The target is 6-carboxy-5,6,7,8-tetrahydropterin synthase from Magnetococcales.

Target sequence: MKIARMFKFESAHRLPYHDGKCHRLHGHSYRLEMIFSGTVRQPDEKDPQSGFVADFGIVNDLVKEQLIDRYLDHRDLNASVPGIPYTSAEYLSAWIVGWCMRELEGHPQLGDLKIERVRVWETINAWAEADRQDAEGMNFHV

Starting nanobody, numbered sequentially along the chain: QVQLVESGGGLVQAGGSLRLSCAASGSISSHHLMGWYRQAPGKQRELVAAIMGDTILEYADSVKGRFTLSRDNAKNTVYLQMNSLKPEDTAVYYCNVWRDEDYWGQGTQVTVSS

Predicted complex (target, then binder):
Amino acid sequence: MKIARMFKFESAHRLPYHDGKCHRLHGHSYRLEMIFSGTVRQPDEKDPQSGFVADFGIVNDLVKEQLIDRYLDHRDLNASVPGIPYTSAEYLSAWIVGWCMRELEGHPQLGDLKIERVRVWETINAWAEADRQDAEGMNFHV
Amino acid sequence: QVQLVESGGGLVQAGGSLRLSCAASGSISSHHLMGWYRQAPGKQRELVAAIMGDTILEYADSVKGRFTLSRDNAKNTVYLQMNSLKPEDTAVYYCNVWRDEDYWGQGTQVTVSS
């Protein structure tokens, strides 16, 4: 079963190898989509998470506090995101997949929740999407 | 459309202080990246300081400890408090906001005499 959650944040970054305006510090209103998979819990009167893959409240709080507020929102991504070699949407989406694999998967409150893919919009019309294979293929220094 | 109005420039003696302000109007919100650049004669325009919401993102090394950037998010106005001014700070100071692209003010002259 798949579940999804959307987040928004404001960040600035530079693309140092760019030969246009993106070389300088500039900002975006980012949208983040995270798609997870997991097992739906069977109905059980003793299980408050019955019928869920994972409680959206728990997922939202962990992602908001441990990813968005810590590394992304109102930050310079080149300084705030550990181990990221470049701050394009492609690298950011793959880095976020990797973060989910390290920090969310195996969490006691999240059952068998797994990240499947992350999509990052820099603008309303432009996005990059990474899956687990993309995260493994990128060179992150964490 | 975005409009930027700078004020507060002028002539000051070395060691003096000035406060620049930049009021932004139009389709601008408190989360947009705003800041100050400066351009001295014969030099490239350089970033002085940048802020997003209430978060200072950067000061140029040459101004750290002397300049303070602040923002009134309700008015979309940024302030640059410039203390301990040096002749090397002489430049045209430009307000900048990023919304999908750069928007620039007309610039305000700061002249620091020895």

All structures and binding outcomes here are computed predictions, not measurements.

## Glu101Trp in CDR3

Is Glu101Trp likely to reinforce the interaction with the target?

Prediction: No, it likely stays about the same. The binder's glutamate only grazes target Lys21, and tryptophan does no more, although neighboring binder Asp102 now rests against that lysine. Position 101 seems too peripheral to make use of a large ring. The starting design remains the current lead.

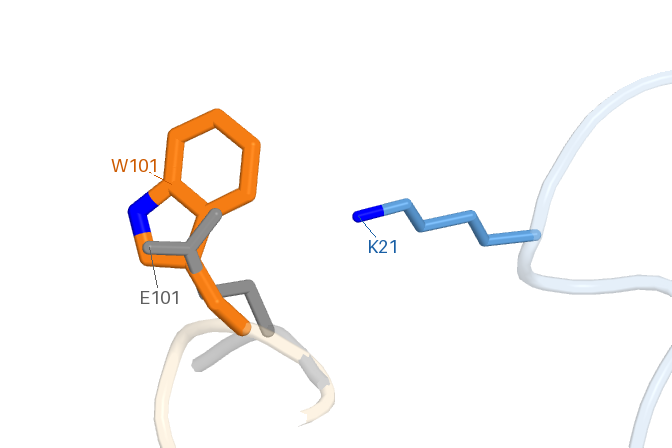
Glu101Trp beside target Lys21, with the old side chain in gray, the new one in orange and the target in blue. Each close-up shows one of several predicted models, with close polar atoms joined by dashes; only those that persist from model to model count as bonds in the text.

## Thr55Arg in CDR2

How would you describe the impact of Thr55Arg on binding?

Prediction: Positive, most likely. Threonine hardly reaches target His74. Arginine hydrogen-bonds to that residue's backbone and lies against target Arg75 in the same loop. Its longer reach apparently outweighs the cost of bringing positive charges together. This variant becomes the current lead.

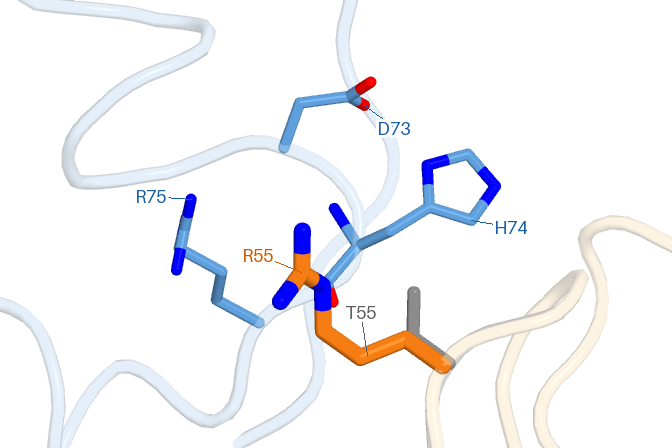
Thr55Arg with target Asp73, His74 and Arg75.

## Asn96Lys in CDR3

Could Asn96Lys cost the binder some of its grip?

Prediction: Yes, the grip loosens sharply. Asparagine has no lasting contact with the target, whereas lysine hydrogen-bonds to the backbone of target Leu25. However, binder Tyr37 loses its hydrogen bond to target Arg24, and binder Trp98 comes away from target Lys21. Fitting in the longer side chain may disturb more valuable contacts, and Asn96 stays.

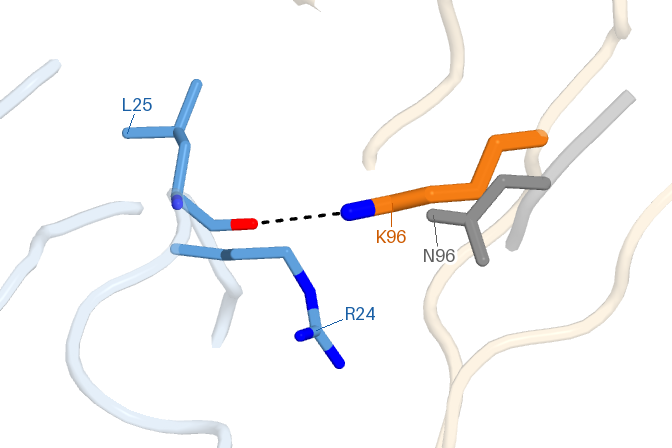
Asn96Lys near target Arg24 and Leu25.

## His31Lys in CDR1

Does His31Lys impair binding to the target?

Prediction: No, binding is left essentially intact. Histidine sits against target Glu10 and His74 and hydrogen-bonds to the latter. Lysine keeps only the Glu10 contact, but a new salt bridge between binder Asp102 and target Lys21 may offset the loss. The current lead keeps His31.

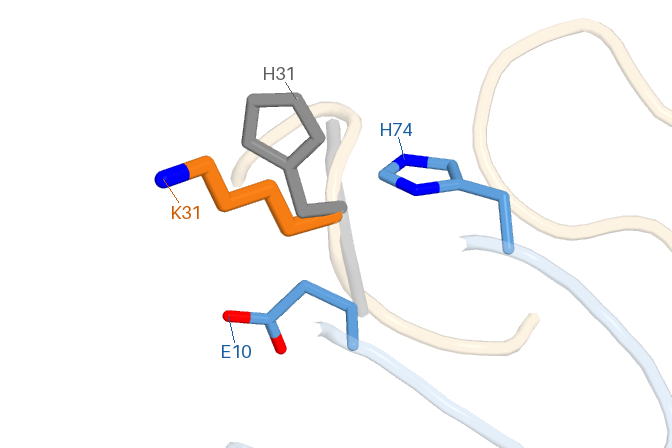
His31Lys with target Glu10 and His74.

## Asp102Leu in CDR3

If Asp102Leu were the only difference from the current lead, would binding remain the same?

Prediction: No, it would decrease. Aspartate forms a salt bridge with target Arg24, a loop residue that uncharged leucine merely brushes. Binder Tyr37 also loses its hydrogen bond to that arginine. New packing between binder Arg55 and target His74 does not appear to compensate, and the change is dropped.

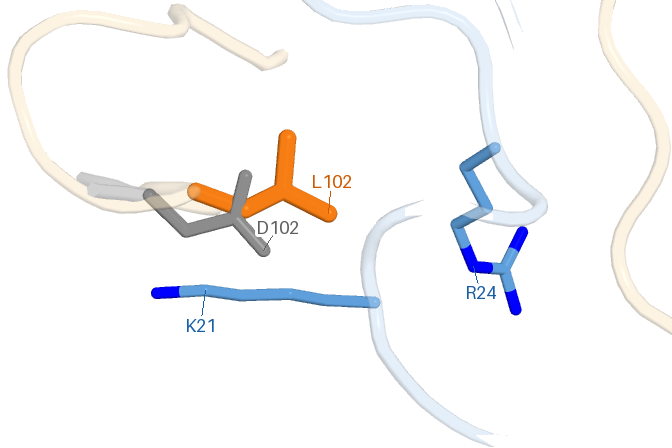
Asp102Leu beside target Lys21 and Arg24.

## Asp102Thr in CDR3

Is the interaction likely to be reinforced by Asp102Thr?

Prediction: No, it is likely undermined. Threonine makes no consistent target contact, and target Arg24 again loses both the salt bridge and its bond to binder Tyr37. Since polar and hydrophobic replacements both fall short, the negative charge is probably what matters. Asp102 stays.

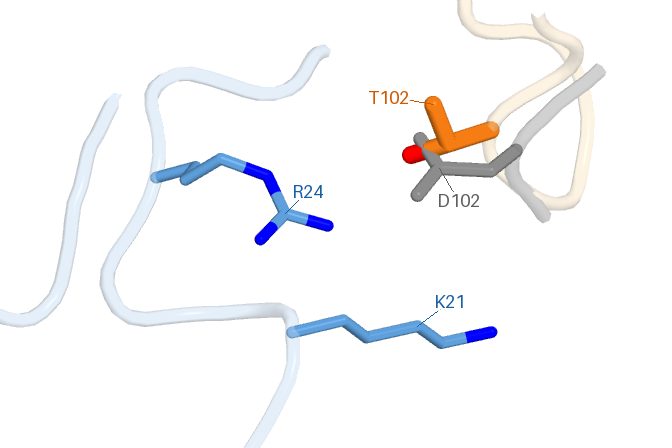
Asp102Thr beside target Lys21 and Arg24.

## Leu33Gly in CDR1

What impact would you expect Leu33Gly to have on binding?

Prediction: Strongly negative, most likely. Leucine nestles against target Ala12, Leu25 and His26, and glycine has no side chain to cover this largely nonpolar patch. Binder His31, Tyr37 and Trp98 lose contacts too, suggesting that leucine helps seat the wider interface. Binder Arg99 and Asp100 gain hydrogen bonds to target Ser29 and His28, respectively, but that seems a poor trade. Leu33 is retained.

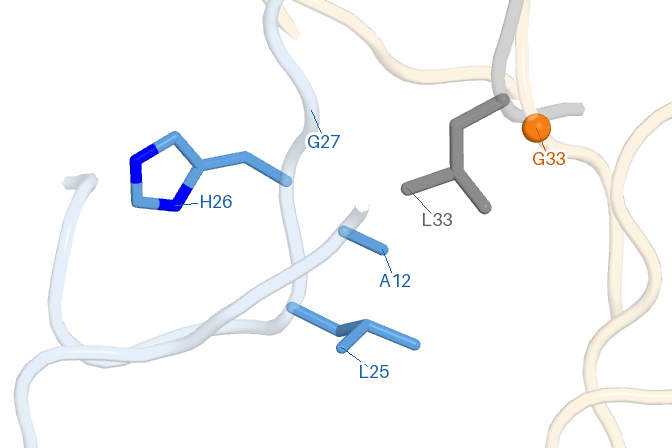
Leu33Gly with target Ala12, Leu25, His26 and Gly27.

## Arg99His in CDR3

Could Arg99His loosen the binder's hold on the target?

Prediction: No, the hold tightens. Arginine finds no stable partner on the target. Histidine fits against target Glu10, Gly27 and His28, hydrogen-bonding to Glu10, Ser29 and the backbone of His28 and Ser29. A compact ring that can donate and accept hydrogen bonds seems well suited to these strands.

Nearby, binder Trp98 shifts its packing from target Gly27 to Arg24. Its earlier hydrogen bond to Gly27 gives way to a backbone-to-backbone one, and binder Asp100 pairs with Gly27 in the same way. His99 joins Arg55 in the current lead.

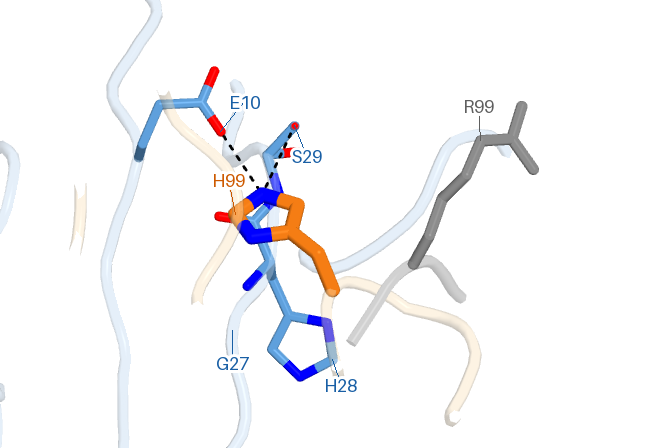
Arg99His with target Glu10, Gly27, His28 and Ser29.

## Asp100Asn in CDR3

Does Asp100Asn impair this nanobody's binding?

Prediction: No, binding is about as before. Aspartate hydrogen-bonds to target His28 and, through its backbone, to target Gly27. Its neutral counterpart asparagine holds neither bond, which suggests that they contribute little. The current lead is unchanged.

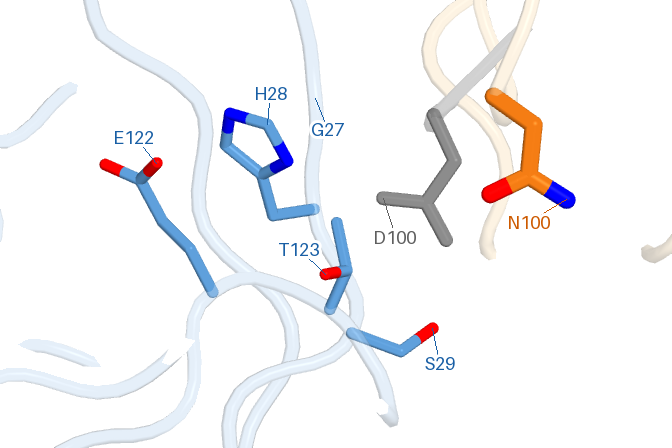
Asp100Asn near target Gly27, His28, Ser29, Glu122 and Thr123.

## Asp100Thr in CDR3

With Asp100Thr as the only change to the current lead, would binding stay the same?

Prediction: Yes, roughly the same. Threonine preserves the backbone pairing with target Gly27 but gives up the hydrogen bond to target His28. Unlike position 102, this site appears not to need a charge. With nothing gained, Asp100 stays.

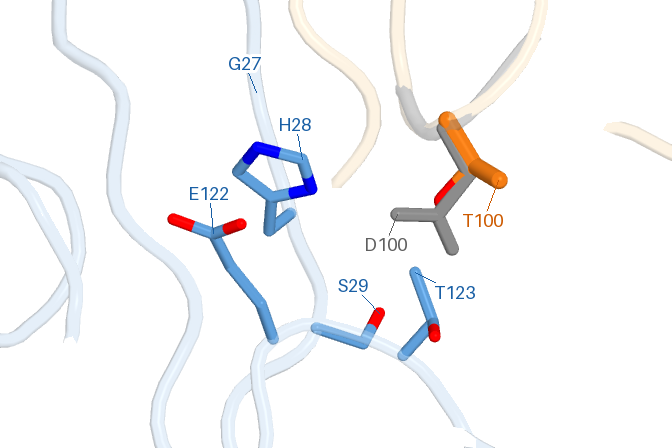
Asp100Thr near target Gly27, His28, Ser29, Glu122 and Thr123.

## Trp98Phe in CDR3

Is Trp98Phe likely to strengthen the interaction?

Prediction: Yes, it is likely strengthened. Like tryptophan, phenylalanine lies against target Lys21, Arg24 and His26 and pairs with the backbone of Gly27. Binder His99 actually loses its hydrogen bonds to target Glu10 and the His28 backbone. The smaller ring may fit more comfortably, but the contacts do not explain the gain. Phe98 is carried into the current lead.

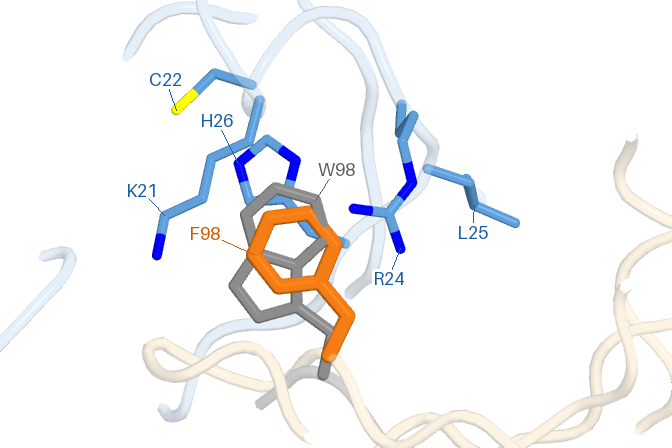
Trp98Phe with target Lys21, Cys22, Arg24, Leu25 and His26.

## His99Arg in CDR3

How would you describe the effect of His99Arg on binding?

Prediction: Very negative, most likely. The restored arginine again fails to engage the target, giving up histidine's packing on target Glu10, Gly27 and His28 and its hydrogen bonds to Ser29. Binder Phe98 trades target Lys21 and Arg24 for Gly27, and binder Tyr37 loses its bond to Arg24. Histidine, which may help position the whole CDR3 loop, is kept.

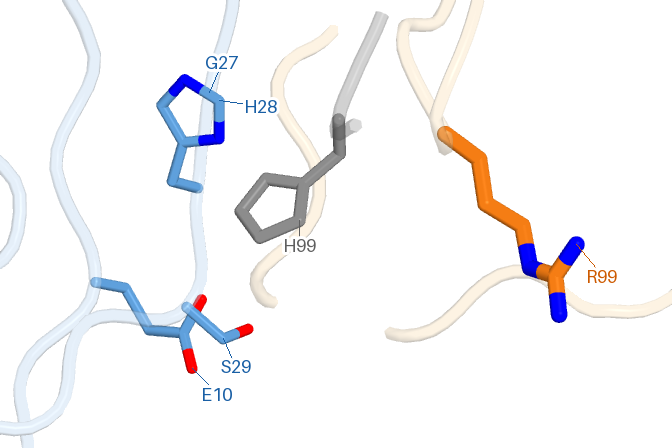
His99Arg with target Glu10, Gly27, His28 and Ser29.

## Phe98Ile in CDR3

Could Phe98Ile cost the nanobody some of its grip?

Prediction: Yes, a great deal of it. Isoleucine retains the contact with target His26 and the backbone bond to Gly27, but loses phenylalanine's packing against Lys21 and Arg24. Target Arg24 also loses its bond to binder Tyr37 and its packing with binder Trp104. A flat aromatic face probably supports these long target side chains better than a short, branched group can. Phe98 stays.

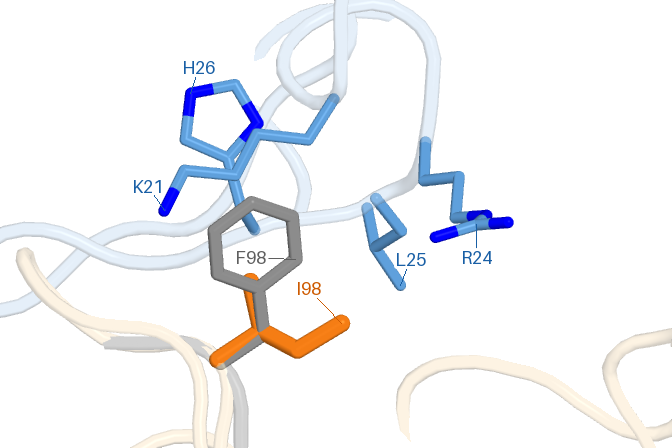
Phe98Ile with target Lys21, Arg24, Leu25 and His26.

## Leu57Trp in CDR2

Does Leu57Trp impair binding?

Prediction: Yes, severely. Leucine leans only on target Arg75, while tryptophan spreads across Ala12, Leu25, His74, Arg75 and Asp76. Meanwhile, binder Leu33 and Met52 lose contact with target Ala12, and binder His31 loses its hydrogen bond to target His74. The bulky ring seems to gain its contacts by crowding out well-placed neighbors. The current lead keeps Leu57.

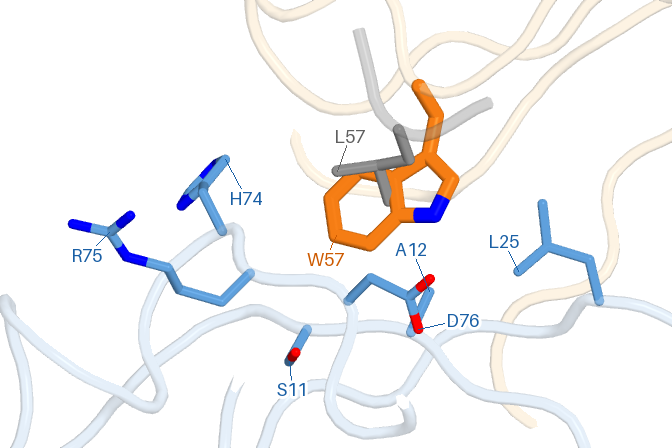
Leu57Trp among target Ser11, Ala12, Leu25, His74, Arg75 and Asp76.

## Leu33Pro in CDR1

If only Leu33Pro separated a variant from the current lead, would binding remain the same?

Prediction: No, it would decrease. Proline touches target Gly27 in place of leucine's patch of Ala12, Leu25 and His26. Binder Leu57 picks up target Leu25, but binder Met52 and His99 come away from target Ala12 and Glu10, respectively, and binder Tyr37 loses its bond to target Arg24. Proline is probably too short for the patch and may constrain the backbone. Leu33 stays.

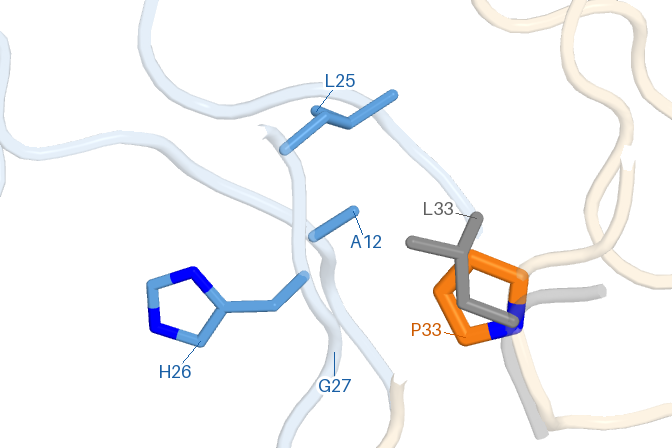
Leu33Pro with target Ala12, Leu25, His26 and Gly27.

## What the target wants from a binder

The best design combines Thr55Arg, Trp98Phe and Arg99His. It is predicted to bind far better than the starting nanobody, and its interface is modeled with confidence.

Final sequence: QVQLVESGGGLVQAGGSLRLSCAASGSISSHHLMGWYRQAPGKQRELVAAIMGDRILEYADSVKGRFTLSRDNAKNTVYLQMNSLKPEDTAVYYCNVFHDEDYWGQGTQVTVSS

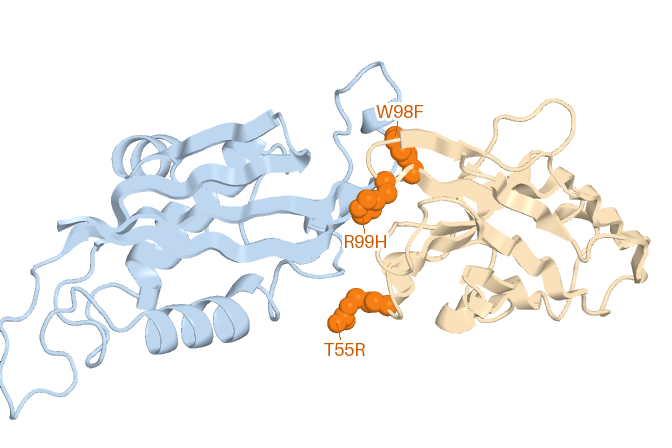
The final complex, with the target in pale blue, the binder in pale orange and the side chains from Thr55Arg, Trp98Phe and Arg99His as orange spheres.

In CDR3, the predictions favor an aromatic ring at 98 against target Lys21, Arg24 and His26, with phenylalanine ahead of tryptophan. They also favor histidine at 99, along the target strand from Gly27 to Ser29, and a negative charge at 102 to pair with target Arg24. Elsewhere in the binder, they prefer leucine at 33 to cover the patch around target Ala12 and Leu25, and arginine at 55 to reach the backbone of target His74. Binder positions 31, 100 and 101 tolerate the changes tried without benefiting from them.

The predictions argue against shrinking binder Leu33, removing the ring at 98 or the charge at 102, returning to arginine at 99, and introducing lysine at 96 or tryptophan at 57. Every variant predicted to bind worse, apart from Leu57Trp, loses the hydrogen bond between the binder's framework Tyr37 and target Arg24. That bond is never tested on its own, but it looks like a useful sign of a well-seated binder. Overall, the predictions favor new contacts that preserve the fit around target Arg24 and Ala12.